# Variants of a minibinder against an Actinomycetes DUF1877 domain-containing protein

Target sequence: MSSIITFFVAADDDSAAALAEGGPGEDLPSAGYGNFDVWTALAEWESLATDRSLMEIEEAGGAGVVSEGDDPVVLAFPASLTRALSTSDGPALELLAEQWIALRAEEDEDIDEELANDLLTDIAGLARTAVTAESALYVWVC

Starting binder, 64 residues: SMSIKQRYRLQMFSERYPRLEAALQKTIDEVKSEGATKENLGKIGRLKQRMARTKIRYKKVYNS

In silico complex, binder last:
């Protein structure tokens, strides 16, 4: 089994949770990627994008689990992160990717620069879609 | 039994901790072979703090 991570837009937690078994379909805005520690990444992205302490975010419990199971699991983006991404321009996203790669490198995890930029660009597009549709952003992890 | 949220969090902490240990050991080895710098000593401190916090959070979730 390869690709395991799909970012997607859904109206609310219950709608997102309903997709846990099969994942988001083609009829939902989504973007798929290979496996990485997205749970840690969500906290790091929130810290970097909203200029909040990573310690504070992690002590608050990290990203919420909205699915009834943990394999697959559906995680919710914090609303503050979705809003910050929805208003980020290209230079801001490039900086975010650079900063995230540096955080991962300290823990000896090498994130490809092109992948990080593509991923955050796609997620920012989904964040704009979510805000416009008065919906929320989630990630499906299988 | 544990909730789904508790089980997922414990799994994530358990997977992250060995990665932190490996990164710490690699950095310690760099200090030994290449000498201490402000940067690599700072990294050691940050990794140790992250490991300690991960362990504390694991225990907090496990005991909740």
């Amino acid at each position: 089994m390869s690709s395991i991570i799909t970012f997607f837009v859904a109206a609310d937690d219950d709608s997102a949770a309903a997709l846990a078994e099969g994942g988001p379909g083609e009829d939902l805005p989504s973007a798929g990627y290979g496996n990485f520690d997205v749970w840690t990444a969500l906290a790091e992205w929130e810290s970097l994008a909203t200029d909040r302490s990573l310690m504070e975010i992690e002590e608050a419990g990290g990203a919420g689990v909205v699915s009834e199971g943990d394999d697959p699991v559906v995680l919710a983006f914090p609303a503050s992160l979705t809003r910050a991404l929805s208003t980020s321009d290209g230079p801001a996203l490039e900086l975010l990717a650079e900063q995230w790669i540096a955080l991962r490198a300290e823990e000896d995890e090498d994130i490809d620069e092109e992948l990080a930029n593509d991923l955050l660009t796609d997620i920012a597009g989904l964040a704009r879609t979510a805000v416009t549709a008065e919906s929320a952003l989630y990630v499906w992890v299988c | 039994s544990m909730s789904i949220k508790q089980r997922y969090r414990l799994q994530m902490f358990s997977e992250r901790y060995p990665r932190l240990e490996a990164a710490l050991q690699k950095t310690i080895d760099e200090v030994k072979s290449e000498g201490a710098t402000k940067e690599n000593l700072g990294k050691i401190g940050r990794l140790k703090q992250r490991m300690a916090r991960t362990k504390i959070r694991y225990k907090k979730v496990y005991n909740s």

The site combined a hydrophobic patch (target W39, V65, V73 and L75), an acidic helix around E58, and an acidic stretch from E106 to D108. Binder helix 1 ran from the patch to that stretch, while helix 2 met both acidic regions.

All structures and outcomes here were predicted by computation, not measured. Each mutant was built on the template, meaning the best design up to that point, and its substitutions were carried forward only where stated.

## The patch and the acidic stretch

The first mutant combined K5->Y, L20->R and R50->N. Binder K5 had rested on target V65 and L20 on target E107, while R50 had formed salt bridges with target E106 and E107. In simulations, the mutant was predicted to bind far less favorably than the template. No reliable pose emerged; lost charge pairing may have contributed, but the substitutions were not separated.

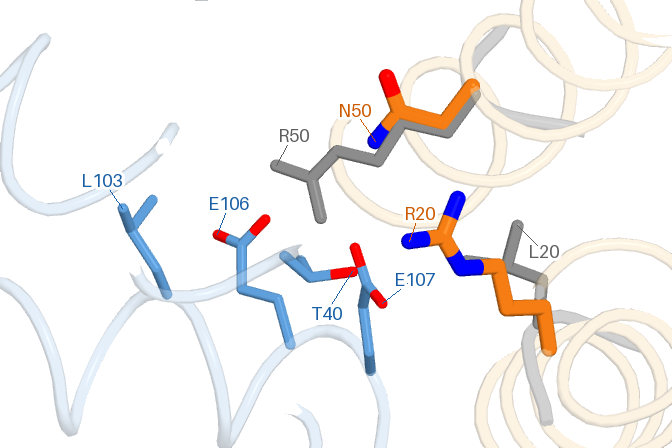
R50->N and L20->R overlaid on the template pose near target T40, L103, E106 and E107, with old side chains gray, new ones orange and target residues blue. Only one of the repeated predictions is pictured each time, with dashes for its possible hydrogen bonds; the description keeps to bonds found in a majority of the models.

I4->M, K5->M and Y8->L came together. Binder I4 had lain along target loop E68–D70, K5 on target V65, and Y8 across the patch and target D70. Relative to the template, the set seemed to strongly disfavor the modeled complex. The binder could not be placed with confidence, perhaps because leucine cannot cover the patch as an aromatic ring does.

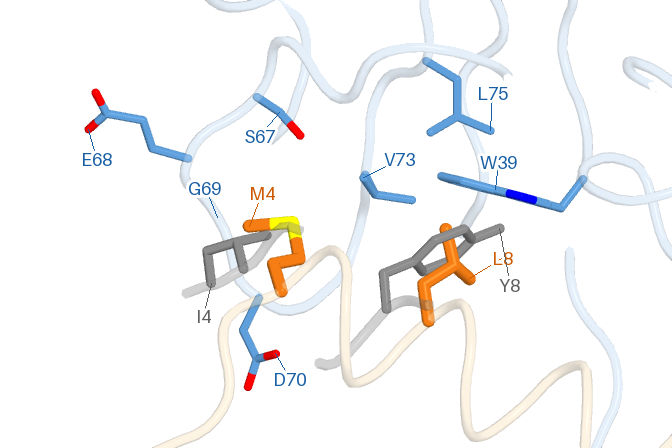
I4->M and Y8->L with target W39, V73, L75 and the S67–D70 segment.

L47->E altered a binder leucine that had only grazed target E106 and E107. The predicted verdict was a severely impaired binder. Its pose was uncertain, and repulsion between the new carboxylate and those glutamates was a plausible cause.

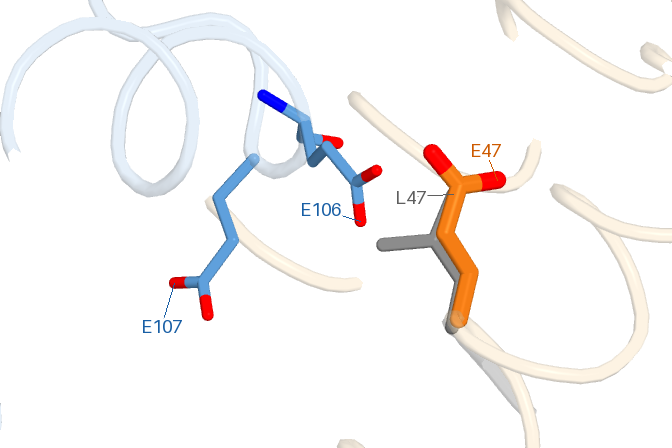
L47->E overlaid on the template pose beside target E106 and E107.

R19->N was then paired with L47->E. Binder R19 had formed a salt bridge with target D37, close to the like charge of target R104. When the pair was modeled, the complex was greatly destabilized. No dependable pose was found, and since L47->E alone had done similar harm, the role of R19 stayed unclear.

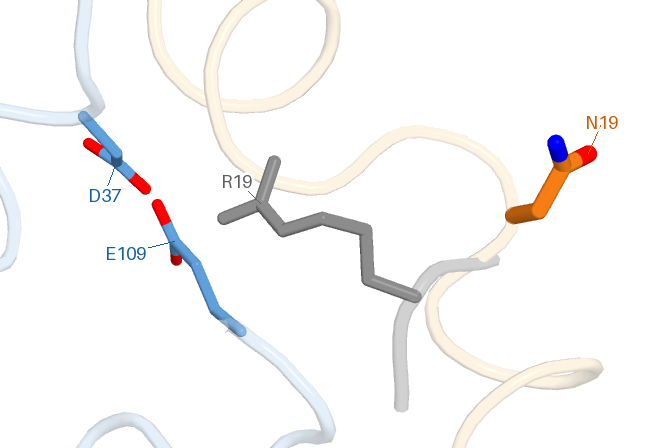
R19->N overlaid on the template pose near target D37 and E109.

I4->T put a small polar side chain where the binder's isoleucine had lain against target E68–D70. Computed binding was about on par with the template's. T4 kept those contacts and hydrogen-bonded to the backbone of target E68, while binder R19 gained a salt bridge to target E109. The polar contacts may have offset the lost hydrophobic surface.

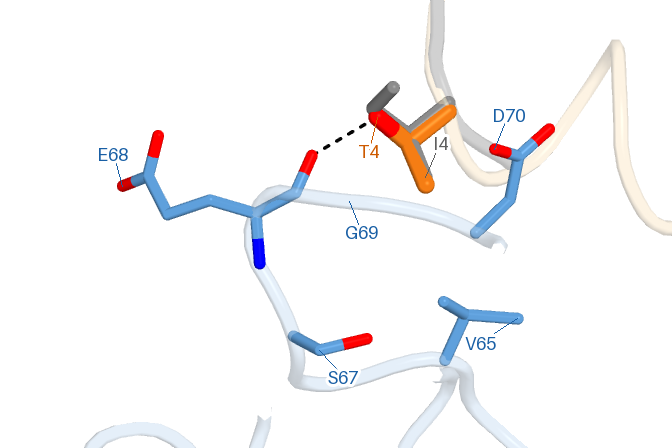
I4->T with target V65 and the S67–D70 segment.

M12->F and L20->Y enlarged binder residues that had rested on target W39 and E107, respectively. Binding was predicted to deteriorate sharply. No trustworthy pose remained to show why, though either ring might have been too bulky.

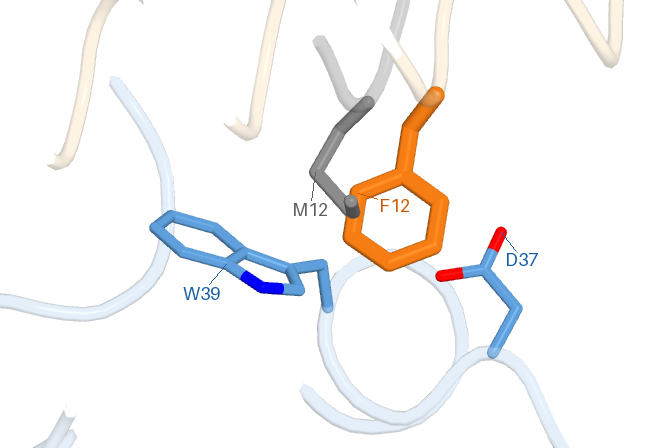
M12->F beside target D37 and W39.

## The acidic helix and target W39

R57->L removed a binder arginine that had leaned on target E58 and formed a salt bridge with it. The mutant was predicted to bind more favorably and became the template. L57 packed against target E59, and binder R9 and K43 gained hydrogen bonds to the target backbone at E58 and A105, respectively, although binder R50 lost its pairing with target E106. With binder R16 also serving target E58, nonpolar packing may have been worth more here than another positive charge.

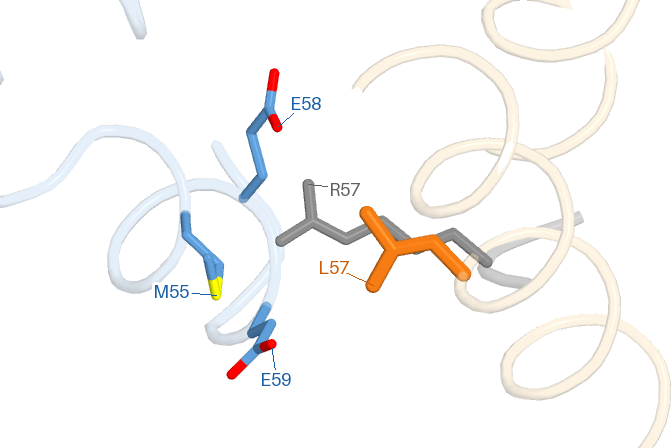
R57->L with target M55, E58 and E59.

M12->V shortened a binder side chain lying on target W39. Relative to the template, it seemed to disfavor complex formation in the model. V12 still touched W39, while binder K43 lost its bond to target A105 and binder R19 paired with target E109. These contacts did not clearly explain the decline.

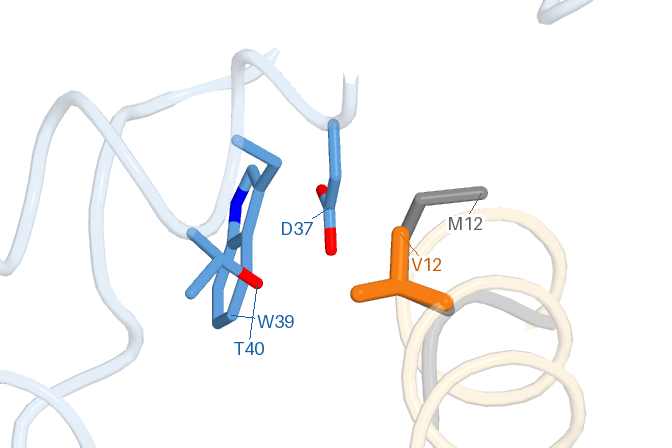
M12->V with target D37, W39 and T40.

R9->K, E15->L and L47->I were combined. Binder R9 had touched target W39 and G61 and bonded to the E58 backbone; binder E15 had no steady partner, and L47 had skimmed target E106 and E107. The computed verdict was a roughly equivalent binder. K9 stayed on target W39 and bonded to the G61 backbone instead, L15 made no lasting contact, and I47 brushed target E106. Lysine apparently could fill much of the arginine's role.

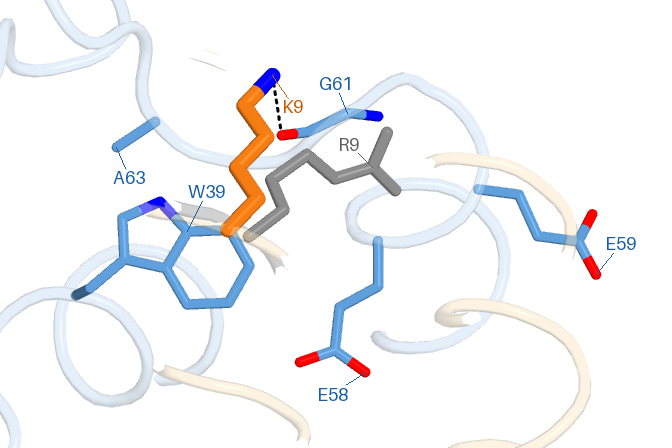
R9->K with target W39, E58, E59 and G61.

K26->N and R53->E replaced a binder lysine salt-bridged to target D108 and a binder arginine resting on target M55. When they were modeled, the complex was greatly stabilized, and this mutant became the template. N26 hydrogen-bonded to D108, and E53 stayed on M55. Binder R19 replaced R16 as a partner of target E107, binder K43 paired with target D108, and binder I56 reached target M55. Trimming the binder's dense positive charge may have let the remaining basic residues pair better, though neither substitution was tested alone.

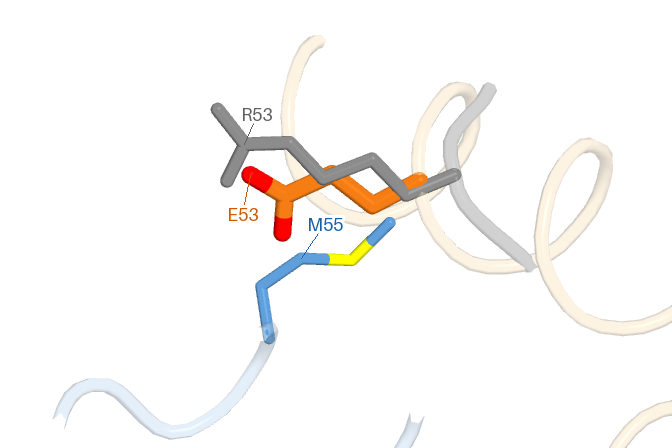
R53->E beside target M55.

R9->A truncated the binder arginine that had touched target G61 and bonded to the backbone of target E58. Predicted binding was much weaker than the template's. A9 made no steady contact and the pose shifted, with binder I4 leaving target G69 and D70, and binder Y8 leaving target V65. Despite new hydrogen bonds elsewhere, a long donor at position 9 seemed necessary to seat helix 1.

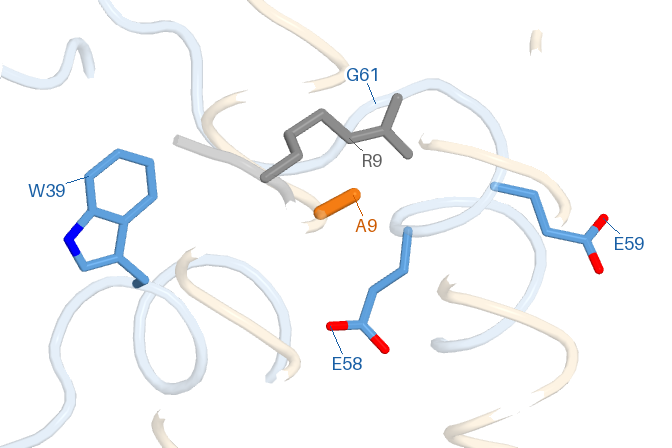
R9->A with target W39, E58, E59 and G61.

Q11->S, F13->D and R16->D changed the middle of helix 1. Binder Q11 had grazed target D70, F13 had lain on target W39, and R16 had a hydrogen bond to target T40 and a salt bridge to E58. Binding was expected to deteriorate severely. No convincing pose formed, possibly because the aspartates gave up aromatic packing and faced an already acidic surface.

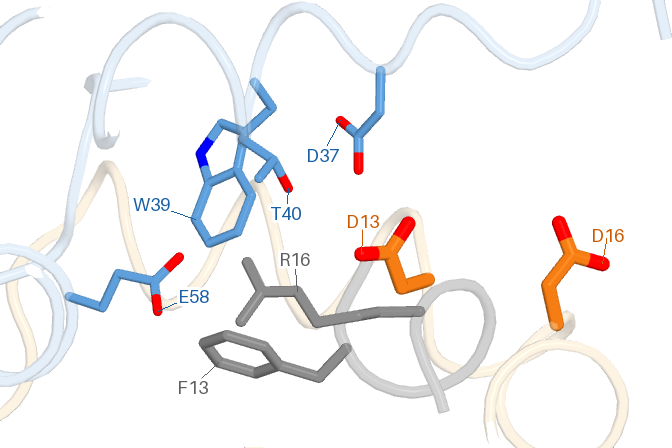
R16->D and F13->D overlaid on the template pose near target D37, W39, T40 and E58.

M12->I and L57->P changed binder residues that had packed against target W39 and against target M55, E58 and E59, respectively. In simulations, this mutant was predicted to bind far less favorably than the template. Its placement was unreliable. Proline may have disrupted helix 2, although a cost from I12 could not be excluded.

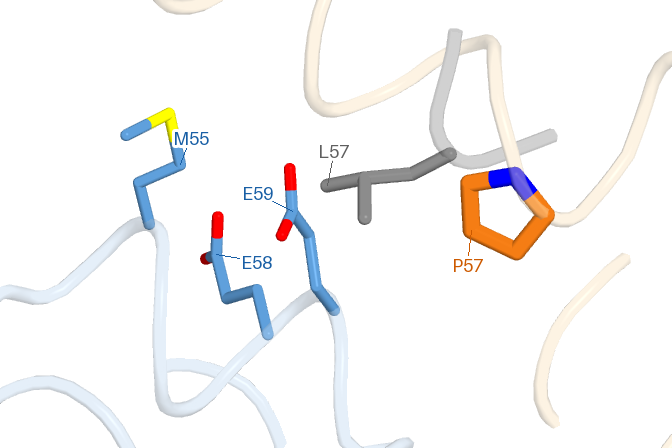
L57->P with target M55, E58 and E59.

## The W39 face and the middle of binder helix 2

K5->L, F13->L and R50->K were made together. Binder K5 had touched target V65 and F13 target W39, while R50 by then lay on target L54 and paired with E58. The combination seemed to disfavor the predicted complex relative to the template. Both leucines kept the old partners, but K50 paired with target E107 instead. That switch, or the smaller surface against W39, could have been responsible.

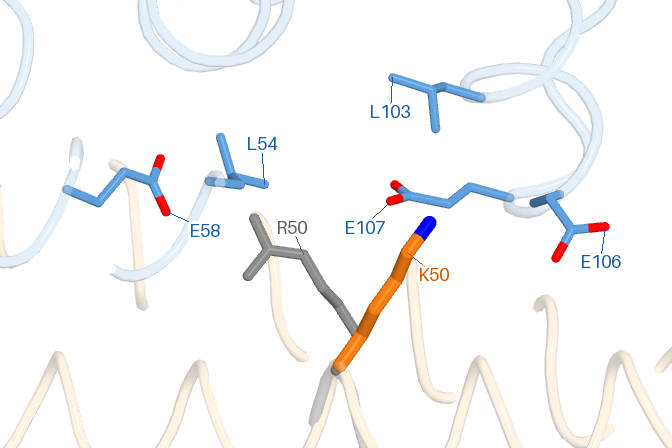
R50->K with target L54, E58, E106 and E107.

K5->G, Q11->K and M12->V altered binder residues that had, in turn, rested on target V65, grazed D70 and packed against W39. The modeled verdict was an improved binder, which became the template. G5 scarcely reached V65, K11 had no steady partner, and V12 stayed on W39. Binder R9 gained packing on target W39 but lost its bond to the E58 backbone. Because M12->V alone had been unfavorable, the gain presumably depended on the accompanying substitutions or the newer template.

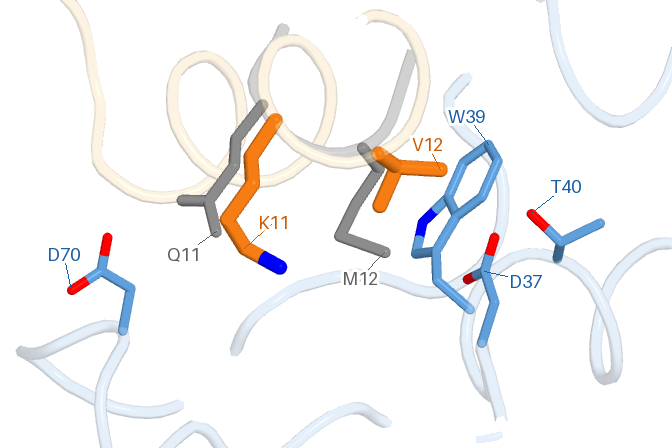
M12->V and Q11->K with target D37, W39, T40 and D70.

V12->F and R50->K replaced the binder valine on target W39 and the binder arginine engaging target L54 and E58. Modeling showed a strongly destabilized complex. F12 touched target D37 and W39, and K50 again paired with target E107, now near the positive target R104. Each substitution had appeared in an earlier unfavorable mutant, so crowding at 12 and misplaced charge at 50 were both plausible.

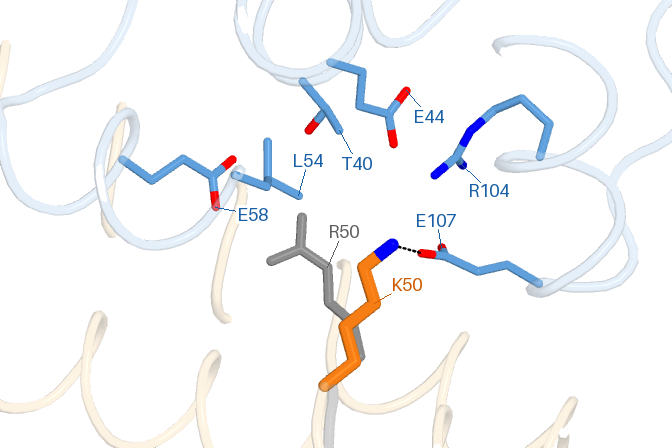
R50->K with target L54, E58, R104 and E107.

K43->Q, R50->N and E53->K all fell on helix 2. Binder K43 had touched target E106 and paired with D108, R50 had engaged target L54 and E58, and E53 had rested on target M55. Computed binding was far weaker than the template's. The pose was unresolved; lost salt bridges or restored positive charge at 53 might have been the cause.

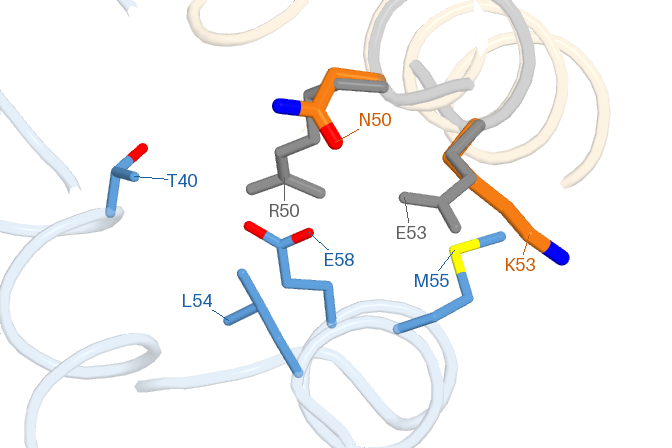
E53->K and R50->N overlaid on the template pose near target T40, L54, M55 and E58.

R46->N replaced a binder arginine salt-bridged to target E106. Binding was predicted to persist essentially unchanged. N46 hardly reached E106, but other contacts may have compensated: binder A23 met target D108, and binder L47 and R50 engaged target E107.

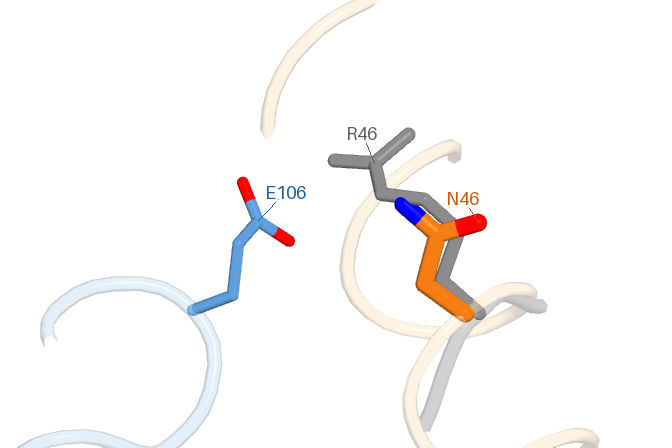
R46->N beside target E106.

## The whole interface

The best design carried K5->G, Q11->K, M12->V, K26->N, R53->E and R57->L. It was predicted to bind far better than the start, with a confidently modeled interface.

Final sequence: SMSIGQRYRLKVFSERYPRLEAALQNTIDEVKSEGATKENLGKIGRLKQRMAETKILYKKVYNS

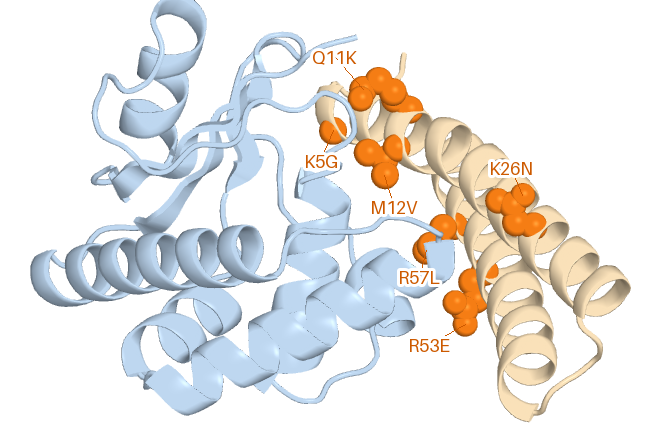
The final complex, with the target pale blue, the binder pale orange and side chains that differ from the start as orange spheres.

On binder helix 1, the predictions favored aromatic Y8 and F13 around target W39, a nonpolar residue smaller than phenylalanine at 12, and a long basic side chain at 9. Toward the acidic regions, they favored keeping binder R16 and R50 on target E58, L20 on target E107, and K43 with a neutral polar N26 on target D108. Near target M55, they preferred binder E53 and L57 to arginines, so more positive charge was not always better. Many of these preferences rested on combined substitutions.

The models tolerated threonine at binder position 4 and asparagine at 46. They argued against alanine at 9 and glutamate at 47 and, less directly, against aspartates at 13 and 16, lysine or asparagine at 50, and proline at 57.